# Substitutions in a minibinder against a bacterial LTD domain-containing protein

The target was a bacterial LTD domain-containing protein.

Target sequence: MAMSKKNIFHYLFIPSFLFVISCEDKEPESGDLSINESEPVTLFINEFLASNDTCCSDEEGEFDDWVELYNSSSNPIDVGGMYVADNLDDDLYLIPNTNSSQTTVPANGYLILWFDKDEDQGAHHIGEKLSADGEGIYLLSDSTTFIDSLSFGIQETDVSMGRSPDGSDNWVKFTSPTPGAKNN

Starting minibinder sequence: MLRIRIGREEMPFVLRPSREEAERIRELLERELEERGREELPVTFLSKESDARAVGRVMRKRIEGVEPRVERVDGVYVIYLRLRSEGEER

Predicted structure:
């Protein structure tokens, strides 16, 4: 299945009726299915809470929606200037790049973004809310590049969902959420 | 980076294309479908199904008169675009 960027020539040199039809019918061929090739992922949407009555409060003592980012790399990552959204059909929210101390995910560490529409409390306070009825969470480095994403259904108040262990593809519910801490 | 290919042209797909960019994509798609005698073309692929479906919805919303279809092929999710017929208008 190893195919060059000129896979048409490879198929044409093999005299097969099916071969000719296959070459013309598929623009992304199996050998070139990595047109959207990505680097290894080290920044994750790790845990989120879309309905918060009593779980955990922000630095102002308020109970709001939140998303936890996890950085599995050995280098800090500043997410200022990246975008977040709850669906791609609405406006993408630009995370302010005005205060890196509030938007940097430490190496092997966590950052909480508060989806509370209270932007004057800091760059880590997002001008959006999460929908407890379900949708998505998207993290983008720019308007063409996905970093991480998830889709979720109806959420229960004070019950978060998160990757367990951190950064894995295994999503579980937490009746004792772990904002800013290891999920397992 | 999200990229699309329509015929011989490959370009980044910006999730908020300008009117000019969206019109160009529509025109390329229309021309390539006609030249190839096809009803749809694969234009890109993503590794997550939910991402592919979300990008498809953006394409439908931002590019006039196109209809996306997502299919799993060889472990990735391919987005095909076709022109929407008059009977499918909303």
């Amino acid at each position: 299945m190893a195919m060059s960027k000129k896979n048409i020539f490879h198929y044409l040199f093999i005299p097969s009726f099916l071969f000719v039809i296959s070459c013309e019918d598929k623009e992304p061929e199996s050998g070139d299915l990595s047109i959207n090739e990505s680097e290894p992922v080290t920044l994750f949407i790790n845990e989120f809470l879309a309905s918060n009555d009593t779980c955990c409060s922000d630095e102002e003592g308020e109970f709001d929606d939140w998303v936890e980012l996890y950085n599995s790399s050995s280098n800090p990552i500043d997410v200022g200037g990246m975008y977040v959204a709850d669906n791609l059909d609405d406006d993408l929210y630009l995370i302010p790049n005005t205060n890196s101390s509030q938007t940097t995910v430490p190496a092997n560490g966590y950052l909480i973004l508060w989806f509370d529409k209270d932007e004057d409390q800091g760059a880590h306070h997002i001008g959006e809310k999460l929908s407890a009825d379900g949708e998505g969470i998207y993290l983008l480095s720019d308007s063409t590049t996905f970093i991480d994403s998830l889709s979720f259904g109806i959420q229960e108040t004070d019950v978060s969902m998160g990757r367990s262990p951190d950064g894995s593809d295994n999503w579980v519910k937490f009746t004792s959420p772990t904002p800013g801490a290891k999920n397992n | 980076m999200l990229r699309i290919r329509i015929g011989r042209e490959e370009m980044p797909f910006v999730l908020r294309p300008s009117r000019e960019e969206a019109e160009r994509i529509r025109e390329l798609l229309e021309r390539e479908l006609e030249e190839r005698g096809r009803e749809e073309l694969p234009v890109t692929f993503l590794s997550k199904e939910s991402d592919a479906r979300a990008v498809g919805r953006v394409m439908r919303k931002r590019i006039e008169g196109v209809e996306p279809r997502v299919e799993r092929v060889d472990g990735v999710y391919v987005i095909y675009l076709r022109l929407r017929s008059e009977g499918e208008e909303r």

All structures and binding effects described here were predicted by computation, and none was measured.

## Binder helices and the third strand

The first variant changed the binder's arginine 36 to glutamine and valine 58 to isoleucine. Arg36, in the first helix, had grazed target Glu24 and Glu27, while Val58, in the second, had rested against target Leu88. The pair ranked far worse than the starting design, which remained the baseline. No reliable binding pose emerged, so contacts could not explain the loss or assign it to either substitution.

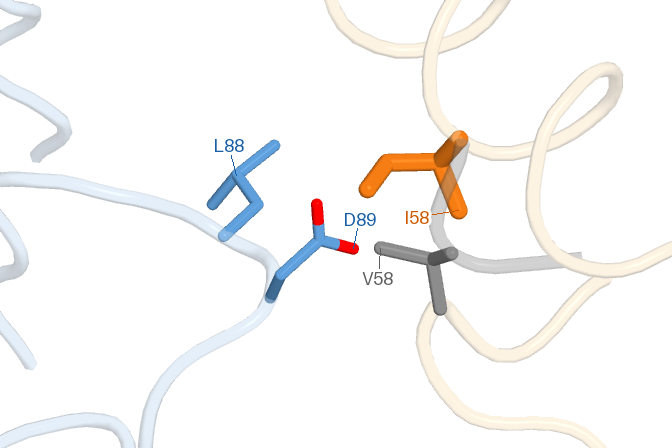
Valine 58 to isoleucine near target Leu88 and Asp89, with the old side chain gray, the new one orange and target residues blue. Only one of the repeated predictions is pictured each time, with dashes for its possible hydrogen bonds; the text counts only contacts that most of the models share.

In the binder's third strand, phenylalanine 45 was changed to leucine. It had packed against target Pro28 and Leu33, with its backbone hydrogen-bonded to Asn36. Computed binding was about the same, and the baseline was kept. In a shifted pose, Leu45 met target Leu33 and Ile35 and still bonded to Asn36 through its backbone, suggesting that the aromatic ring was dispensable.

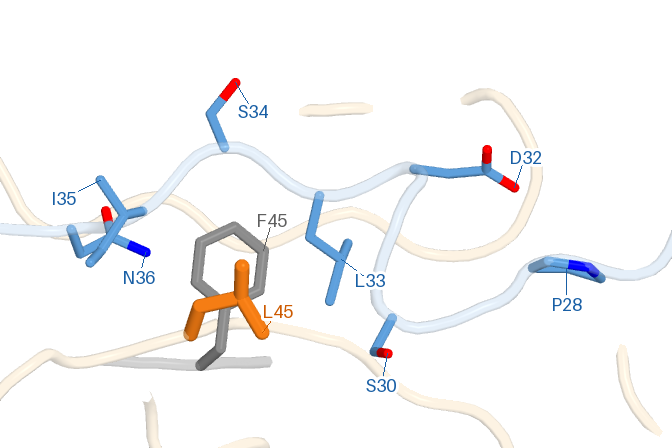
Phenylalanine 45 to leucine, with target residues including Pro28, Leu33, Ile35 and Asn36.

Serine 50 to glutamine lengthened a second-helix residue that had only brushed target Tyr138 and Ser151. The variant ranked level with the baseline and was set aside. As the pose moved, Gln50 hydrogen-bonded to both residues and to the backbone of target Leu150 and Ser151. These extra bonds may have done little more than replace bonds to water.

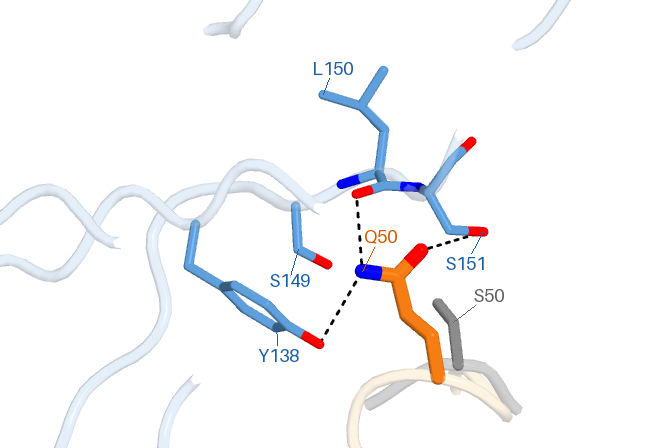
Serine 50 to glutamine beside target Tyr138, Ser149, Leu150 and Ser151.

The same lightly engaged serine 50 was next changed to histidine. Computed binding went up sharply, and this variant became the baseline. His50 lay against target Tyr138, Ser149, Leu150 and Ser151 and hydrogen-bonded to Ser149. Its flat, rigid ring probably fitted this surface better than a short serine or a flexible glutamine. Binder Val58 also gained contact with target Asp89, but it had done so in both preceding variants without benefit.

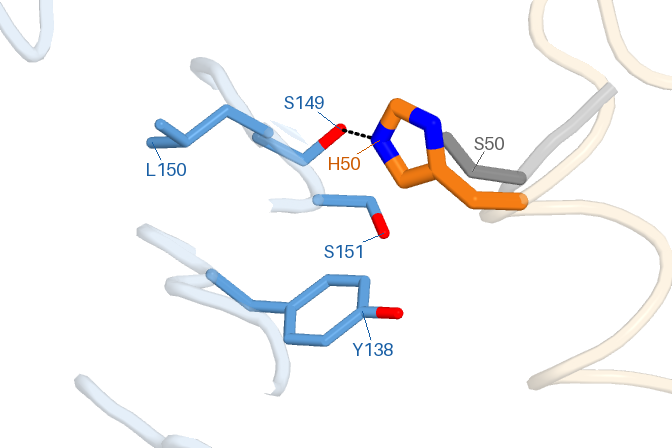
Serine 50 to histidine beside target Tyr138, Ser149, Leu150 and Ser151.

## Around target Asn36 and Thr144

Near the binder's amino terminus, leucine 2 was changed to tyrosine. Leu2 had shared a backbone hydrogen bond with target Thr144. The predicted effect was strongly negative. Tyr2 packed against target Asn36 and Phe146, but the pose shifted, and the Thr144 bond was lost along with the backbone bond between binder Leu15 and target Ser143. Making room for the ring may have displaced this edge of the binder. Leucine was retained.

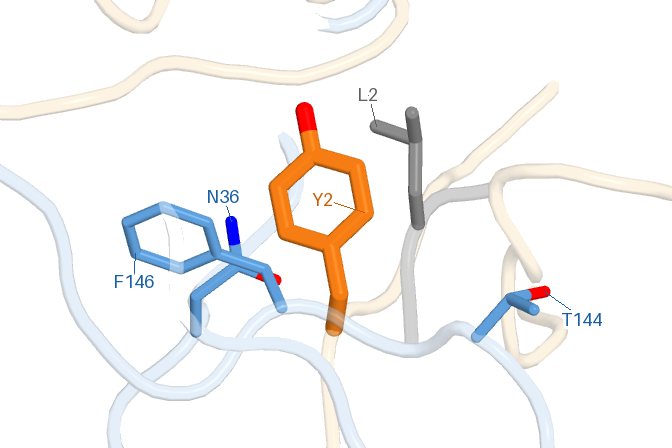
Leucine 2 to tyrosine among target Asn36, Thr144 and Phe146.

Two third-strand substitutions came together, proline 42 to alanine and threonine 44 to leucine. Pro42 had touched target Pro28, and Thr44 had hydrogen-bonded to target Asn36. The ranking hardly moved, so the baseline stood. The pose shifted and neither new residue held a steady target contact, which suggested that the two original contacts contributed little in this setting.

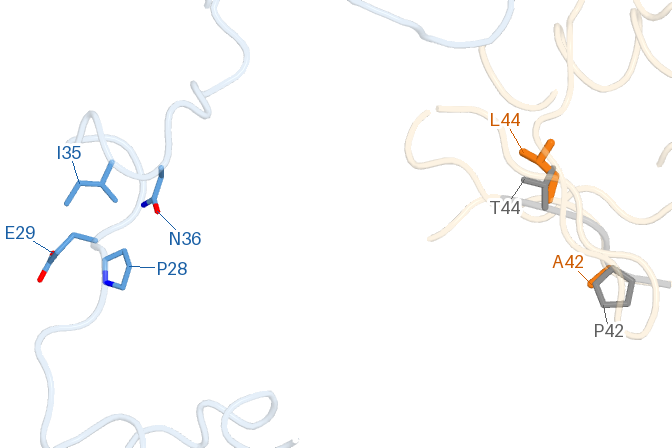
Proline 42 to alanine and threonine 44 to leucine, with target Pro28, Glu29, Ile35 and Asn36.

Leucine 2 to threonine was paired with glutamate 71 to alanine. Leu2 had its backbone bond to target Thr144, whereas Glu71, in the binder's fourth strand, had no lasting target contact. This variant ranked worse and was dropped. Thr2 kept the bond and added another to the Thr144 backbone, but the pose changed and binder Val58 left target Asp89. Either the loss of leucine's hydrophobic bulk or an indirect effect of Ala71 could have been responsible.

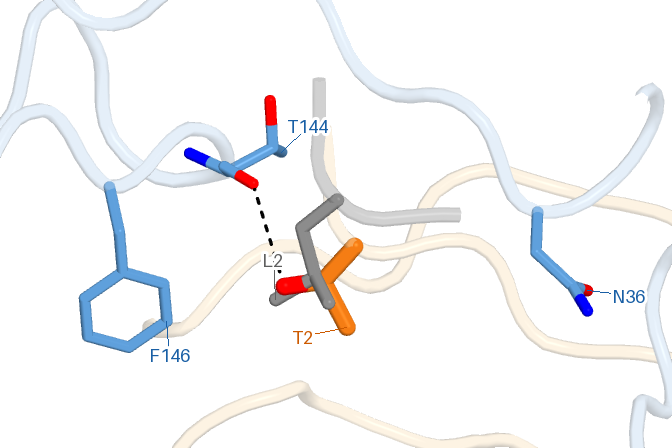
Leucine 2 to threonine among target Asn36, Thr144 and Phe146.

## The target's Asp89 loop and Phe146 strand

Arginine 57 to leucine altered a second-helix residue that had formed a salt bridge with target Asp89. Computed binding went down steeply, and arginine stayed in the baseline. The variant could not be placed on the target with confidence. A plausible reason was that leucine offered neither charge nor side-chain hydrogen bonds to the target's acidic run of Asp89, Asp90 and Asp91.

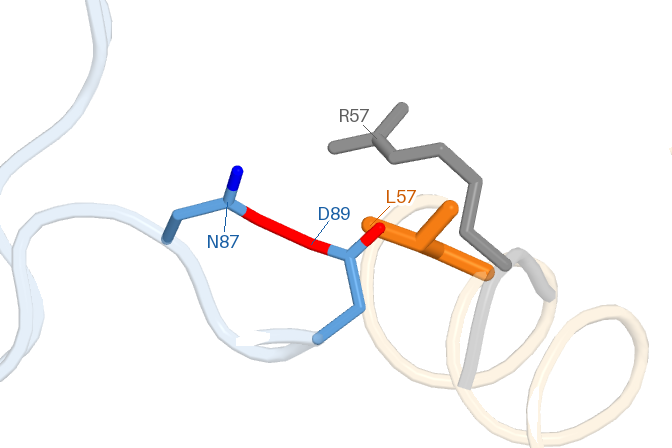
Arginine 57 to leucine near target Asn87 and Asp89, with the variant laid onto the earlier design's pose.

Another variant combined leucine 2 to phenylalanine with phenylalanine 13 to alanine. Leu2 had bonded to the backbone of target Thr144, and Phe13, in the binder's second strand, had skimmed target Ser143 and Thr144. The combination ranked far worse and was not kept. Phe2 preserved the backbone bond and leaned on target Asn36 and Phe146 in a shifted pose, while Ala13 scarcely reached Thr144. The resemblance to Tyr2 suggested that a ring fitted poorly here even with the bond intact, although Ala13 may have contributed.

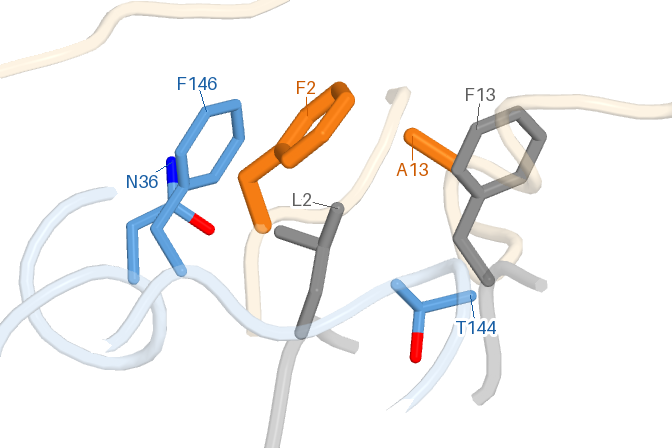
Leucine 2 to phenylalanine and phenylalanine 13 to alanine, with target Asn36, Thr144 and Phe146.

On the second helix, aspartate 51 was changed to glutamate. Asp51 had contacted target Phe146 and hydrogen-bonded to Ser149. The predicted effect was positive, and Glu51 joined His50 in the baseline. It kept both interactions and added packing against Ser149, probably thanks to its extra methylene. As the pose adjusted, binder Lys48 lost a hydrogen bond to the Ser149 backbone but also moved away from target Arg163, perhaps easing repulsion between the positive charges.

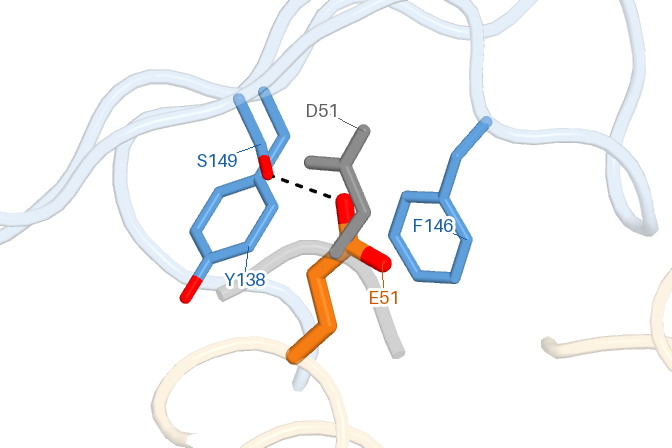
Aspartate 51 to glutamate beside target Tyr138, Phe146 and Ser149.

Arginine 16 to lysine was tested with alanine 54 to glutamate. Arg16, in a binder loop, had hydrogen-bonded to the backbone of target Leu88 and Asp90 and touched Leu92. Ala54, in the second helix, had sat against target Leu88 and Tyr138. There was a large fall in computed binding, and neither substitution was adopted. In the altered pose, Lys16 traded the arginine's contacts for a salt bridge with target Asp91. Glu54 kept the alanine's partners and added Asn87, but lay close to target Asp89. Repulsion between those carboxylates was a plausible cause, though this variant could not separate the two substitutions.

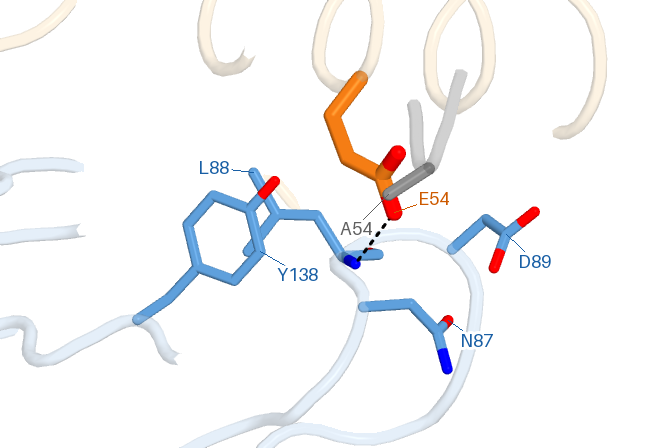
Alanine 54 to glutamate among target Asn87, Leu88, Asp89 and Tyr138.

## The binder's second strand and adjoining loop

Phenylalanine 13, with its faint contacts to target Ser143 and Thr144, was changed to asparagine. The variant ranked worse, leaving the baseline in place. Asn13 packed against Thr144, but the binder shifted: its Val14 lost target Thr144, and its Leu15 lost target Leu88 and Leu92. Phe13 may have supported the neighboring loop despite touching little of the target, a reading also consistent with the Ala13 variant.

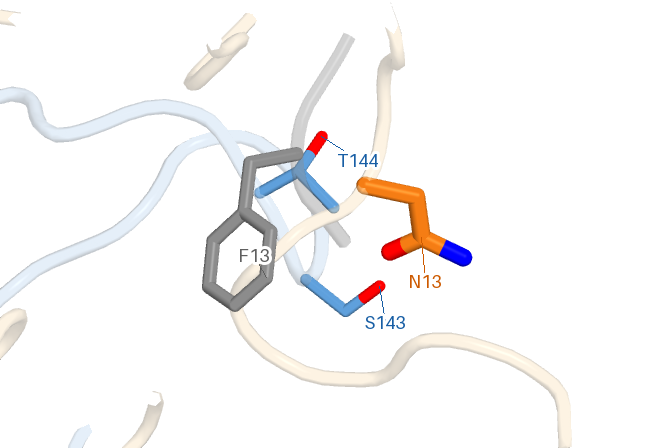
Phenylalanine 13 to asparagine near target Ser143 and Thr144, with the old binder laid onto the new pose.

Leucine 15 to histidine came with arginine 57 to lysine. Leu15 had nestled against target Leu88, Leu92 and Ser143 and shared a backbone bond with Ser143; Arg57 had packed and formed a salt bridge with target Asp89. Computed binding went down, and both original residues were kept. In a shifted pose, His15 bonded to the backbone of target Leu88 and Asp90, while binder Arg16 lost those bonds and paired with target Asp91. Lys57 only grazed Asp89. Either the rearranged loop or lysine's shorter reach could have accounted for the decline.

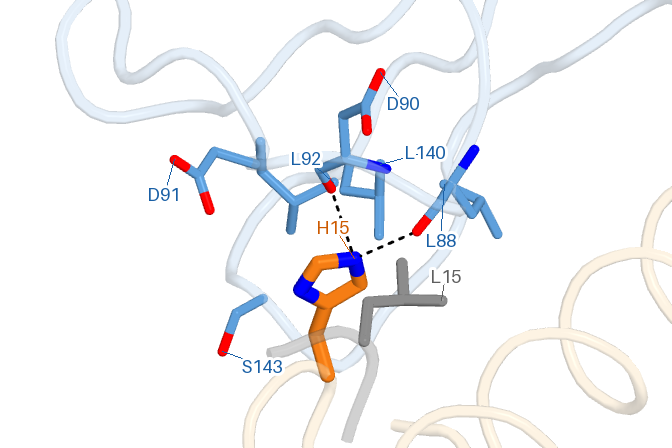
Leucine 15 to histidine, with target Leu88, Asp90, Asp91, Leu92, Leu140 and Ser143.

Valine 14 to asparagine was combined with phenylalanine 45 to alanine. Val14 had rested on target Thr144, and in this baseline's model Phe45 had lain against target Ile14 and Leu18. The variant ranked better, and both substitutions entered the baseline. Asn14 kept the Thr144 contact and added a hydrogen bond to target Ser143. With the pose shifted, Ala45 touched target Leu33 and made backbone bonds to Asn36, which binder Leu2 and Arg3 also engaged. The new polar contact and a closer seating of the strand may both have helped, but neither substitution was tested alone, and similar Asn36 bonds had brought no gain with Leu45.

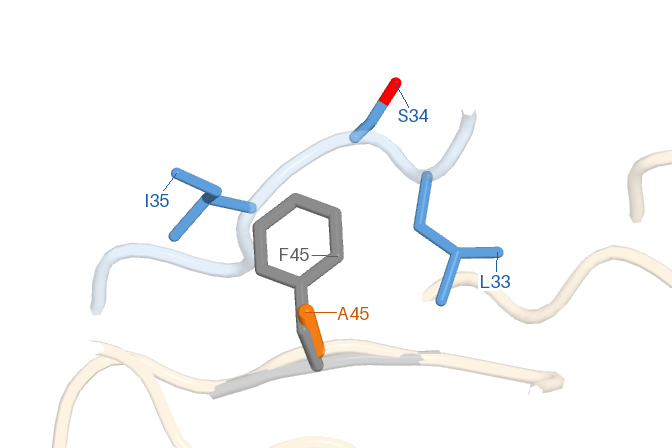
Phenylalanine 45 to alanine near target Leu33, Ser34 and Ile35, with the old binder laid onto the new pose.

## Along the target's Pro28 segment

Binder proline 42, by then lying against target Glu29 and Ser30, was changed to glutamate. The predicted effect was neutral, and proline was retained. Glu42 touched target Leu33 instead, while binder Arg5, Arg36 and Leu41 lost contacts with target Leu33, Lys26 and Pro28, respectively. As with Ala42, this region appeared able to rearrange at little cost.

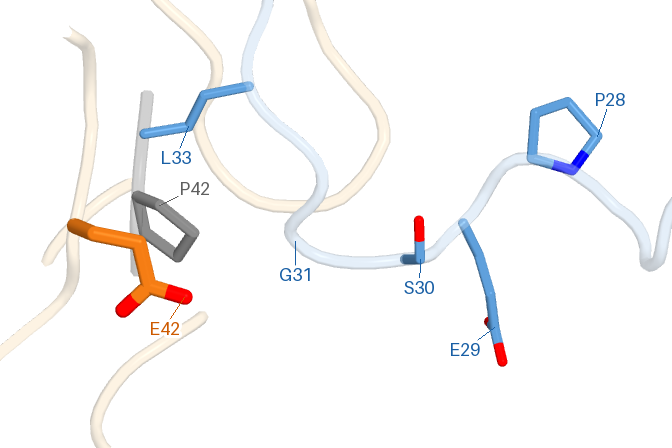
Proline 42 to glutamate, with target Pro28, Glu29, Ser30, Gly31 and Leu33.

Leucine 41 to phenylalanine enlarged the adjacent binder residue, which had contacted target Pro28. Computed binding held steady and the baseline was unchanged. Phe41 met the same proline, so the larger side chain apparently found nothing more to engage.

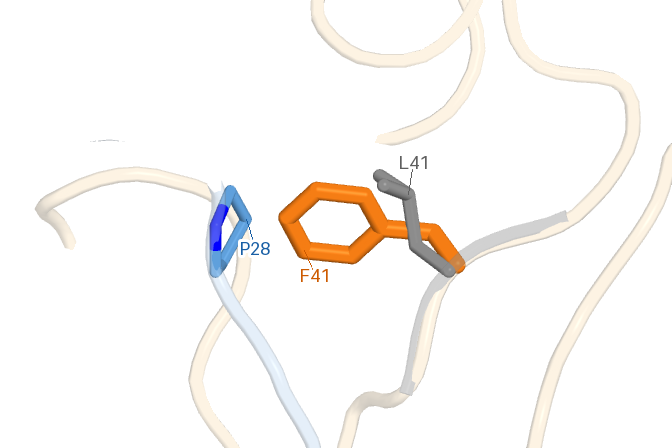
Leucine 41 to phenylalanine beside target Pro28.

## Around target Asp148 and Asp90

Lysine 48 to aspartate was paired with histidine 50 to arginine. Lys48, in a binder loop, had formed a salt bridge with target Asp148, touched Glu39 and bonded to the Ser38 backbone. His50 had covered target Tyr138 and Ser149 through Ser151. The pair ranked far worse and was discarded. Asp48 made only a glancing contact with target Ser149, and Arg50 retained just Leu150 and Ser151. Reversing a charge beside acidic residues and removing the ring from Tyr138 were both likely costs, in unknown proportions.

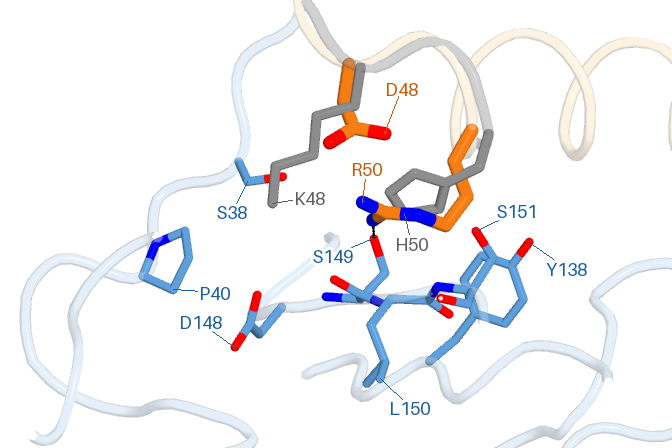
Lysine 48 to aspartate and histidine 50 to arginine, with target residues including Ser38, Tyr138, Asp148 and Ser149.

Arginine 16 to lysine was then examined by itself. Arg16 had still bonded to the backbone of target Leu88 and Asp90 and touched Leu92. The variant ranked about equal to the baseline and was not carried forward. Lys16 gave up those bonds and packed against target Leu92 and Ser143, while binder Leu15 gained target Phe146, perhaps in compensation. This tolerance pointed to Glu54 as the main liability in the earlier pairing, although the baseline had since changed.

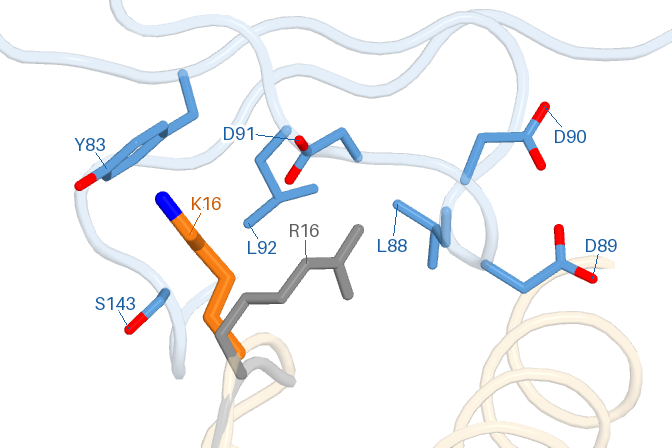
Arginine 16 to lysine, with target residues including Leu88, Asp90, Leu92 and Ser143.

## The whole interface

The best design carried valine 14 to asparagine, phenylalanine 45 to alanine, serine 50 to histidine and aspartate 51 to glutamate. It ranked far better than the start, and its interface was predicted with confidence.

Final minibinder sequence: MLRIRIGREEMPFNLRPSREEAERIRELLERELEERGREELPVTALSKEHEARAVGRVMRKRIEGVEPRVERVDGVYVIYLRLRSEGEER

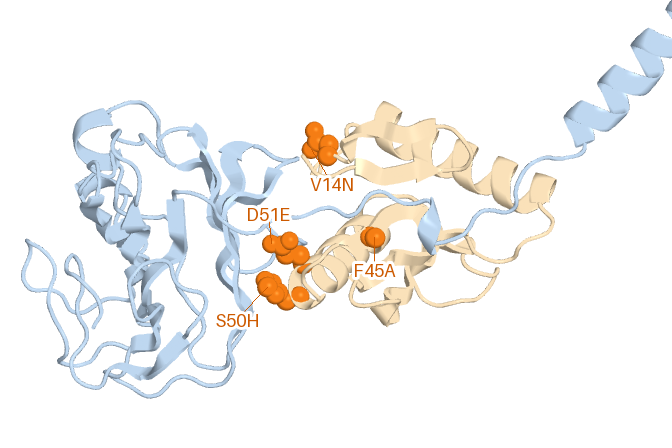
The whole final complex, with the target pale blue, the binder pale orange and side chains that differ from the start as orange spheres.

The predictions favored a binder whose second helix fitted closely against target Tyr138, Phe146 and Ser149 through Ser151. Histidine at binder position 50 and glutamate at 51 had the clearest support, since each improved computed binding alone. The target's acidic residues appeared to call for positive partners: arginine at 57 for Asp89 and, on less direct evidence, lysine at 48 for Asp148.

Elsewhere on the binder, the predictions favored keeping Leu2 and Phe13. Paired substitutions also supported nonpolar Leu15, Ala54 and Val58 around target Leu88, and the combination of polar Asn14 with small Ala45. Binder positions 41, 42 and 44 tolerated the replacements tried, as did position 16 with lysine.

The changes to avoid, by these predictions, were an aromatic ring at binder position 2, loss of the arginine at 57 or the ring at 13, and probably an acidic side chain at 48 or 54. Extra hydrogen bonds did not reliably raise computed binding, which seemed to depend more on side chains matching the local shape and charge.